The target is a DUF4926 domain-containing protein from Pseudomonadota.

Target sequence: MNAHPATVDRHGNAVQLGDRVRILAVSPDPDMDEDDLDMFNDMIGSTCEVERIDDEGAAWVAIWWNGFDGPLLTTVGLAPGQMEKAAA

Starting minibinder: NRASRVVLIFHYRAPDGSKRKAVGEASLSEKSVRRALERIFRELGVEDEELKREVIEETLKIVKRYLESPRPPALALADVGGVTYLLRFE

Predicted structure:
């Protein structure tokens, strides 16, 4: 709990919880099928708010999944090289 | 700042097995969203009237939820009748 988690974007700018970041790339998963990859690639260019930063320095942004059972909140992880901090 | 528009991105597998993609843009009004979806359906060749109604209804619910939420995410995935599409709020 003890420290405010932080990471950096591709330019070395500090990224903290609540900052906005632009998605520049998504992480390839060798098991990801073509349809899932297409949807992940469509996210590139979106500006999102950082919900969580993990111990490995990934920033996680929220996505609504709107399926059969109604809306669910999930997250996508961005490494430092995959994001660019948006102007405050 | 809250988004002023939504980009709708569809990847559709037609009955012949081919994959098709269509992108539409709308302001966050019901009229604009309906118009964008009708254009997308024409481009993709979607003919199932029940599916079209379900997609329109779900999309409008997501846009309404976005407008009503204090801190909505910029990205939403929707899965309606086996059709999955992305909404990007910009």
């Amino acid at each position: 709990m003890n420290a405010h988690p932080a990471t950096v974007d591709r330019h070395g700018n500090a990224v903290q919880l609540g900052d906005r970041v632009r998605i520049l790339a998504v992480s390839p998963d060798p098991d990801m099928d073509e349809d899932d990859l297409d949807m992940f690639n469509d996210m590139i260019g979106s500006t999102c708010e950082v919900e969580r930063i993990d111990d490995e320095g990934a920033a996680w942004v929220a996505i609504w999944w709107n399926g059969f059972d109604g809306p669910l909140l999930t997250t996508v992880g961005l490494a430092p090289g995959q994001m660019e901090k948006a102007a405050a | 700042n809250r988004a002023s528009r939504v980009v709708l991105i569809f990847h559709y597998r037609a009955p012949d097995g081919s994959k098709r993609k269509a992108v539409g843009e709308a302001s966050l009004s019901e009229k604009s969203v309906r118009r964008a979806l009708e254009r997308i359906f024409r481009e993709l060749g979607v003919e199932d009237e029940e599916l079209k109604r379900e997609v329109i209804e779900e999309t409008l619910k997501i846009v309404k939820r976005y407008l009503e939420s204090p801190r909505p995410p910029a990205l939403a995935l929707a899965d309606v009748g086996g059709v999955t599409y992305l909404l990007r709020f910009e």

None of these binders has been made or tested; every structure and binding effect is a computed prediction.

## Round 1: Ala74

We begin with binder Ala74 to Val. The alanine sits in a loop, just grazing target Thr47 and Cys48. When binding is evaluated, the edit is predicted to help. Valine settles against Cys48, probably supplying nonpolar surface that alanine lacks. Val74 enters the baseline, our best design so far.

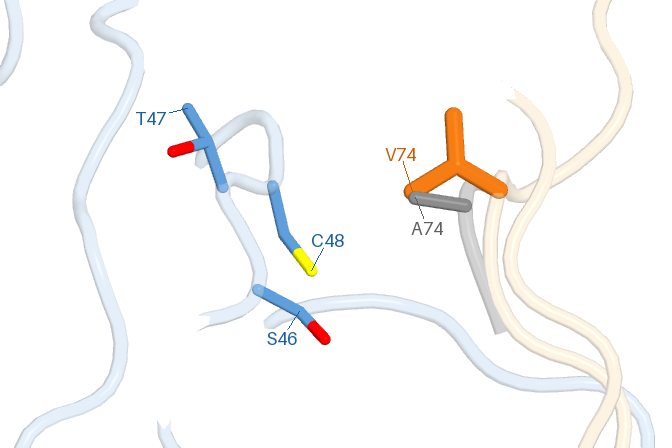
Ala74 to Val, with the old side chain gray, the new one orange, and target Ser46, Thr47 and Cys48 blue. Here and below, any dashes link polar atoms that lie close in one sampled model; the text follows the consensus of the predictions, so the two can differ.

## Round 2: Ser29 and Val74

Next come Ser29 to Asp, off the interface, and Val74 to Ser, against target Cys48. Taken together, they appear to disfavor predicted binding. Serine hydrogen-bonds to the backbone of target Thr47, apparently a poor trade for valine's packing. We keep the baseline.

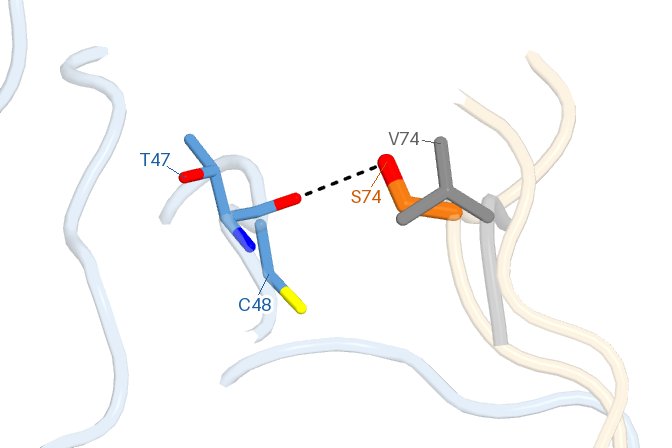
Val74 to Ser, beside target Thr47 and Cys48.

## Round 3: Ala76

Ala76 to Phe enlarges a residue in the binder's third strand that rests on target Trp64. This variant shows far poorer predicted binding and is dropped. Phenylalanine still touches Trp64, but binder Tyr66, Ser69 and Pro72 all lose it, suggesting that the ring crowds them out.

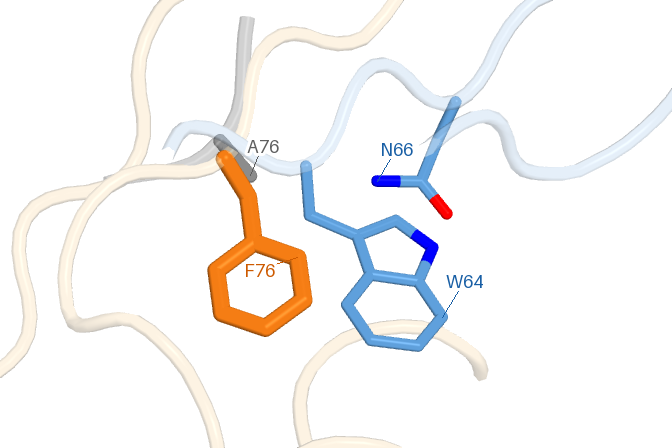
Ala76 to Phe, beside target Trp64 and Asn66.

## Round 4: Leu77 and Thr84

Let's talk about Leu77 to Trp with Thr84 to Arg, in the third and fourth strands. Both original residues touch target Met39, and the leucine also meets Ile63 and Trp65. Predicted binding hardly changes, so the baseline stays. Tryptophan adds target Phe40, and arginine forms salt bridges with Asp33 and Asp36; the contacts don't explain why no gain follows.

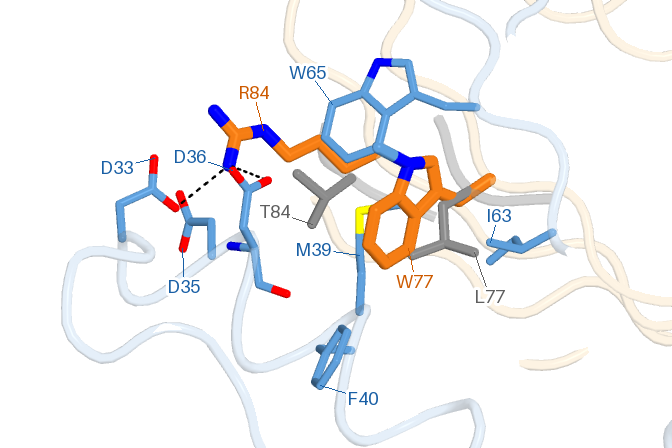
Leu77 to Trp and Thr84 to Arg, among target Asp33, Asp36, Met39, Phe40 and Trp65.

## Round 5: Pro73 and Ala76

Now we pair Pro73 to Thr with Ala76 to Met. The loop proline lies against target Ala62, Ile63, Trp64 and Leu73, the alanine against Trp64. On evaluation, the pair badly hurts predicted binding and is discarded. Threonine loses target Leu73, and binder Tyr66, Ser69 and Pro72 again leave Trp64. That echo suggests crowding at position 76, though either edit could contribute.

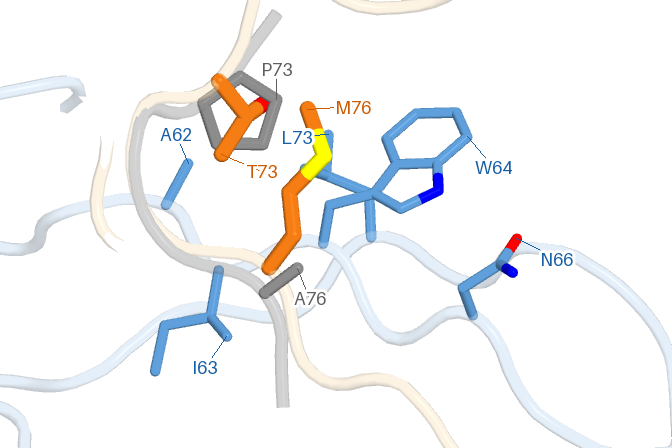
Pro73 to Thr and Ala76 to Met, near target Ala62, Ile63, Trp64 and Leu73.

## Round 6: Leu75 and Leu77

Leu75 to Ile and Leu77 to Met both alter the third strand. Leu75 touches target Met43, Ser46, Cys48 and Ile63; Leu77 touches Met39, Ile63 and Trp65. Jointly, the edits appear to favor binding in the model. Isoleucine keeps the same partners, while flexible methionine also reaches target Phe40 and Met43, perhaps filling this hydrophobic patch better. We can't divide the credit, and both join the baseline.

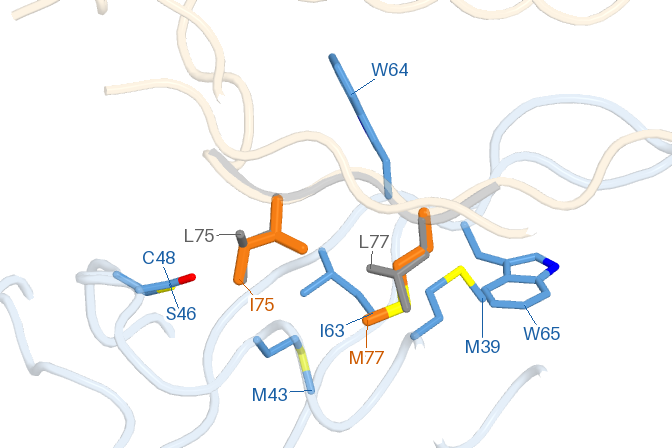
Leu75 to Ile and Leu77 to Met, against target Met39, Met43, Cys48, Ile63 and Trp65.

## Round 7: Tyr85 and Arg88

In the fourth strand, we try Tyr85 to Val and Arg88 to Tyr. Tyr85 only brushes target Met39, while Arg88 hydrogen-bonds to Ser46. The variant shows poorer computed binding, so we leave it. The new tyrosine bonds to the backbone of target Thr47 instead, and binder Met77 loses a hydrogen bond to Asn66. Either change might be costly.

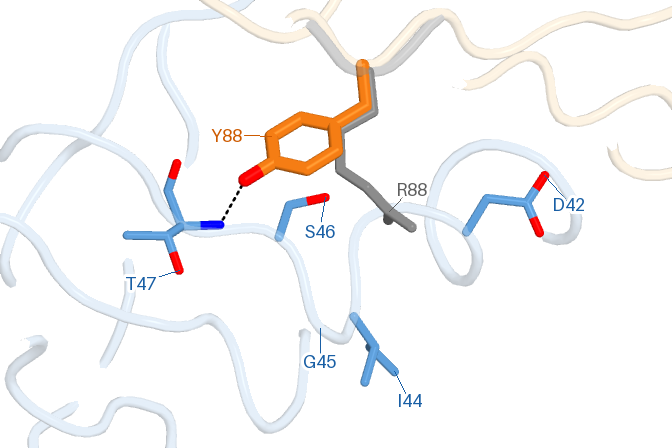
Arg88 to Tyr, near target Asp42, Ile44, Ser46 and Thr47.

## Round 8: Lys19 and Pro72

Consider Lys19 to Arg with Pro72 to Gln. The second-strand lysine pairs with target Glu34 and Asp38, and the loop proline leans on Trp64. Predicted binding stays about level, and neither edit is kept. Arginine adds target Asp35 and glutamine hydrogen-bonds to Trp64, but packing lost elsewhere on Trp64 and Cys48 may cancel those gains.

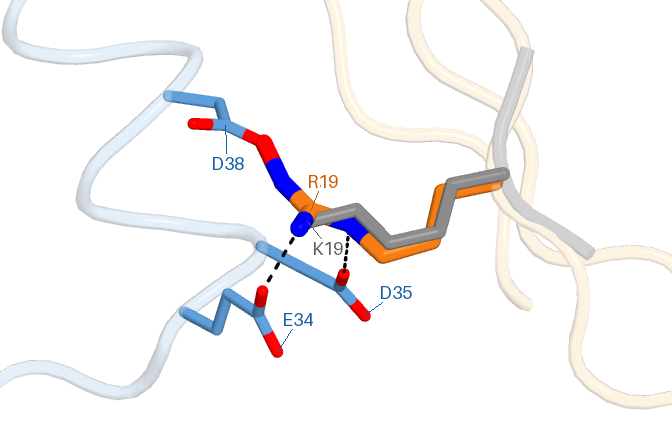
Lys19 to Arg, facing target Glu34, Asp35 and Asp38.

## Round 9: Lys19 and Met77

Lys19 to His replaces that same salt-bridging lysine, while Met77 to Phe replaces the methionine in the target's hydrophobic patch. Evaluated together, they are predicted to hurt binding. Phenylalanine keeps methionine's partners, but histidine, usually uncharged, loses the bridges to target Glu34 and Asp38. Lost charge pairing is a plausible cause, though the ring may matter too. The baseline stands.

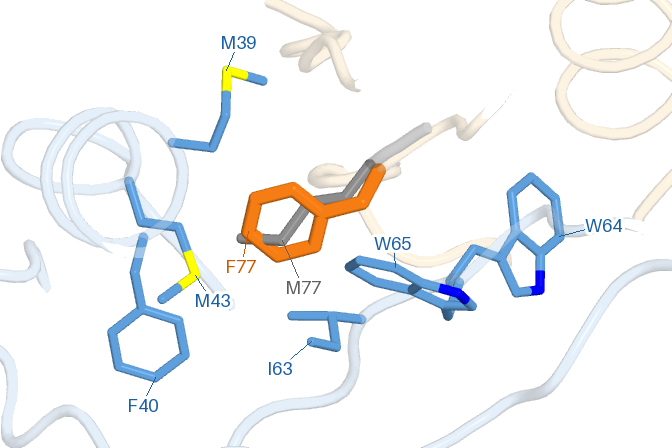
Met77 to Phe, among target Met39, Phe40, Met43, Ile63 and Trp65.

## Round 10: Ser18

Ser18 to Val changes a second-strand residue with no lasting target contact. Taken on its own, it appears neutral for predicted binding. Valine doesn't engage the target either, which probably explains the result, and serine stays.

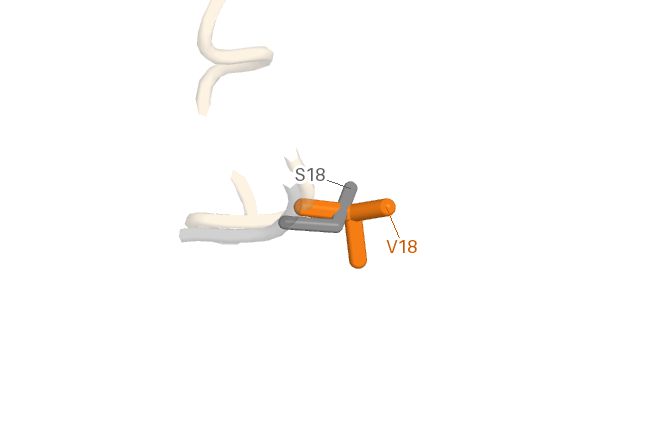
Ser18 to Val, with no target residue near enough to draw.

## Round 11: Arg71 and Pro73

Back in the loop, we make Arg71 to Lys and Pro73 to Met. The arginine pairs with target Glu49, and the proline lies on the surface around Trp64. This variant shows much poorer predicted binding and is set aside. Lysine switches to target Glu51, methionine retains proline's partners, and binder Tyr66 loses Trp64. Perhaps the loop needs proline's rigidity.

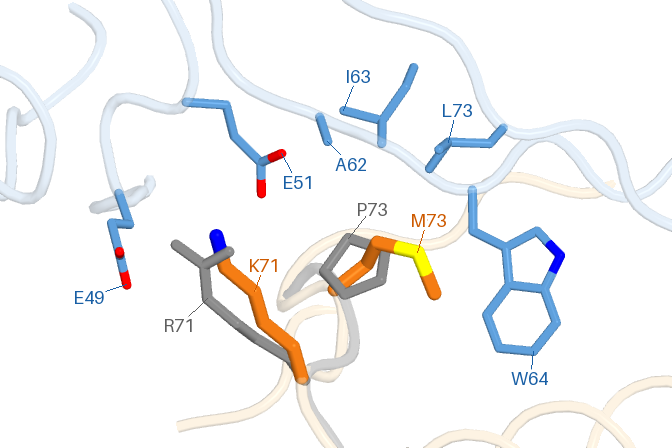
Arg71 to Lys and Pro73 to Met, near target Glu49, Glu51, Trp64 and Leu73.

## Round 12: Arg71 and Ile75

Let's look at Arg71 to Lys with Ile75 to Ser. The arginine faces target Glu49; the isoleucine contacts Met43, Ser46, Cys48 and Ile63. The pair sharply weakens modelled binding, so we drop it. Lysine holds the salt bridge, but serine keeps only Ile63 as a packing partner, probably leaving a hydrophobic gap.

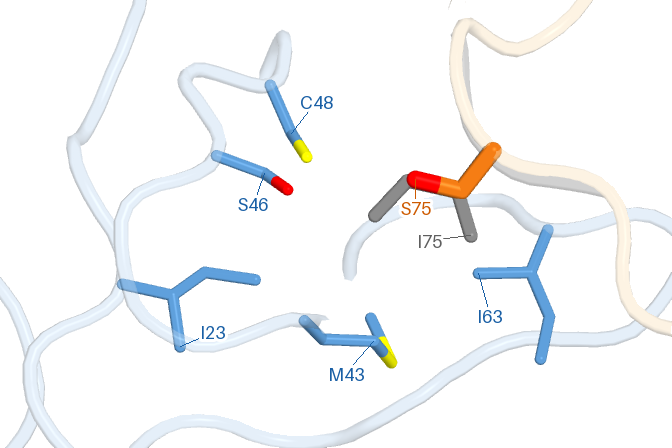
Ile75 to Ser, among target Ile23, Met43, Ser46, Cys48 and Ile63.

## Round 13: Asp79 and Thr84

Here we combine Asp79 to Lys and Thr84 to Arg. The third-strand aspartate sits near target Asp36, and the threonine skims Asp35, Asp36 and Met39. Evaluation predicts that the pair helps binding. Both new residues form salt bridges with Asp36, and arginine lies against Asp35 and Met39. Turning repulsion into attraction is the likely reason, though neither edit is tested alone. Both enter the baseline.

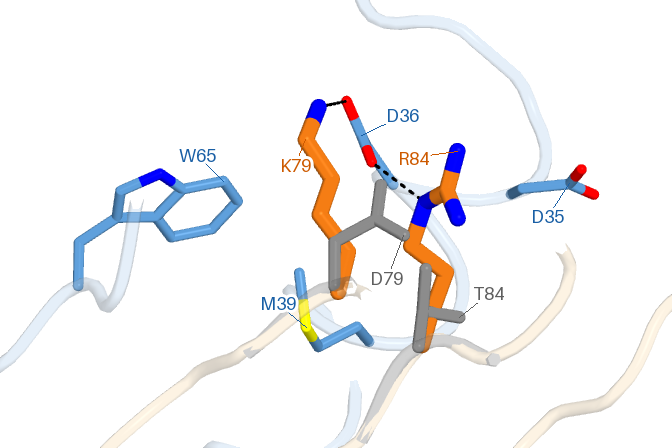
Asp79 to Lys and Thr84 to Arg, beside target Asp35, Asp36, Met39 and Trp65.

## Round 14: Tyr85

Tyr85 to Phe removes a hydroxyl from a residue that scarcely reaches target Met39. By itself, the edit appears binding-neutral in the model. Phenylalanine's contact is equally marginal, suggesting that the hydroxyl adds little. We retain tyrosine.

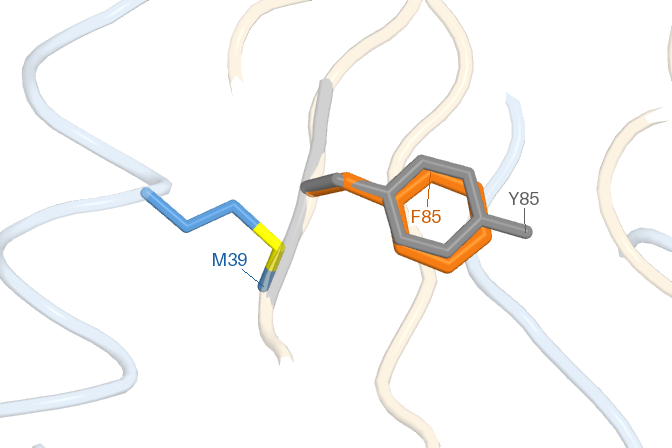
Tyr85 to Phe, near target Met39.

## Round 15: Arg71

Arg71 to Leu replaces the loop's partner for target Glu49. The variant shows essentially unchanged predicted binding and isn't adopted. Leucine makes no stable target contact, so that salt bridge seems dispensable. This points toward positions 73 and 75 as the trouble in rounds 11 and 12.

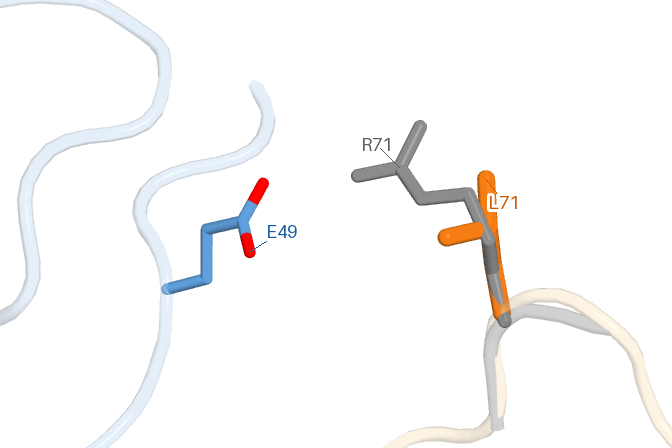
Arg71 to Leu, near target Glu49.

## Round 16: Arg13 and Tyr85

Let's turn to Arg13 to His with Tyr85 to Trp. The first-strand arginine bridges to target Glu34 and Asp35, while the tyrosine grazes Met39. Expected binding barely moves, and the baseline holds. Tryptophan remains peripheral. Histidine hydrogen-bonds to Asp35, and binder Lys19 gains a bridge there, possibly compensating for the arginine.

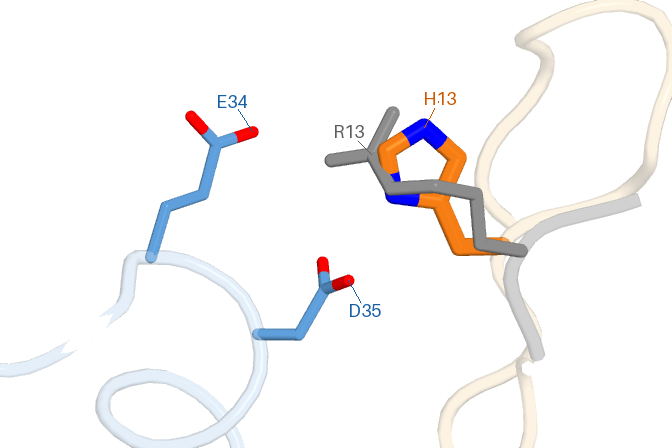
Arg13 to His, facing target Glu34 and Asp35.

## Round 17: Arg65

Arg65 to Leu alters the binder's second helix where it meets target Trp64 and Pro71. When evaluated, it neither helps nor hurts predicted binding. Leucine keeps both contacts, so packing probably matters more here than charge. Arginine stays.

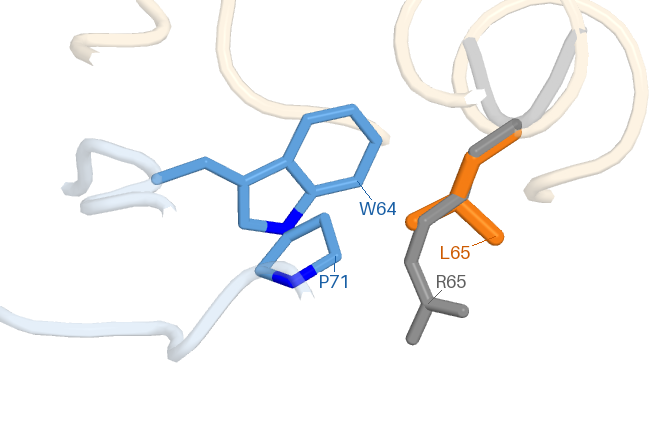
Arg65 to Leu, against target Trp64 and Pro71.

## Round 18: His11 and Pro73

Now take His11 to Lys and Pro73 to Ile. The first-strand histidine touches target Asp38 and hydrogen-bonds to Asp42; the proline covers Ala62, Ile63, Trp64 and Leu73. Together, the edits appear to disfavor predicted binding, and neither is kept. Isoleucine preserves proline's partners and lysine bridges to both aspartates, but binder Arg13 and Lys19 each lose a salt bridge. Competing charges or a looser loop could be responsible.

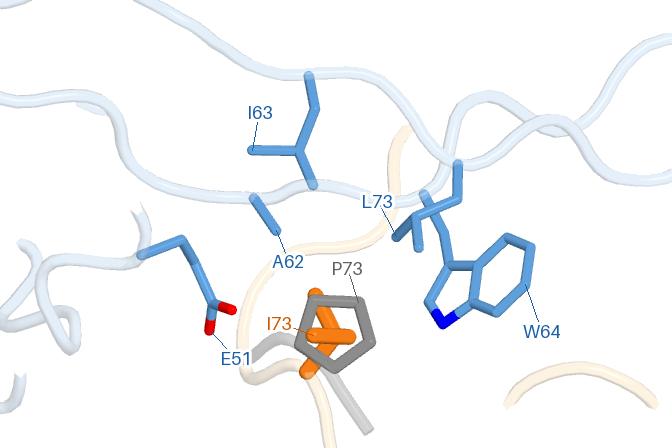
Pro73 to Ile, near target Ala62, Ile63, Trp64 and Leu73.

## What the predictions favor

The best design overall comes from round 13 and carries Ala74 to Val, Leu75 to Ile, Leu77 to Met, Asp79 to Lys and Thr84 to Arg. Its predicted binding is far better than the starting design's, and its interface is modelled with confidence.

Final sequence: NRASRVVLIFHYRAPDGSKRKAVGEASLSEKSVRRALERIFRELGVEDEELKREVIEETLKIVKRYLESPRPPVIAMAKVGGVRYLLRFE

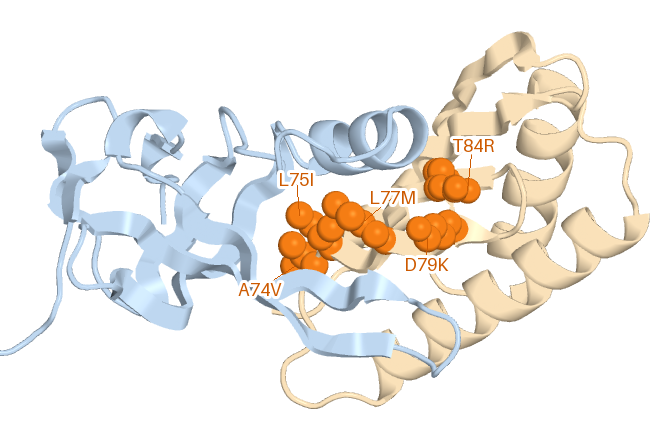
The final complex, with the target pale blue, the binder pale orange, and side chains that differ from the start as orange spheres.

So what does this target want? The predictions favor a binder strand whose backbone pairs with target Trp64 and Asn66, with nonpolar side chains alongside: Val74 on target Cys48, and Ile75 and Met77 in the patch around Met43 and Ile63. They also favor keeping Ala76 small and Pro73 in place, with neighboring binder residues gathered around Trp64.

Toward the target's acidic helix, they favor positive charge, with Lys79 and Arg84 at Asp36 and probably Lys19 at Glu34 and Asp38, although extra salt bridges don't guarantee a gain. Binder positions 18, 65, 71 and 85 each tolerate the single edit tried.

Above all, the predictions argue against bulk at 76. With less certainty, because the edits come paired, they also argue against serine at 74 or 75, replacing Pro73 or Arg88, and a negative charge at 79.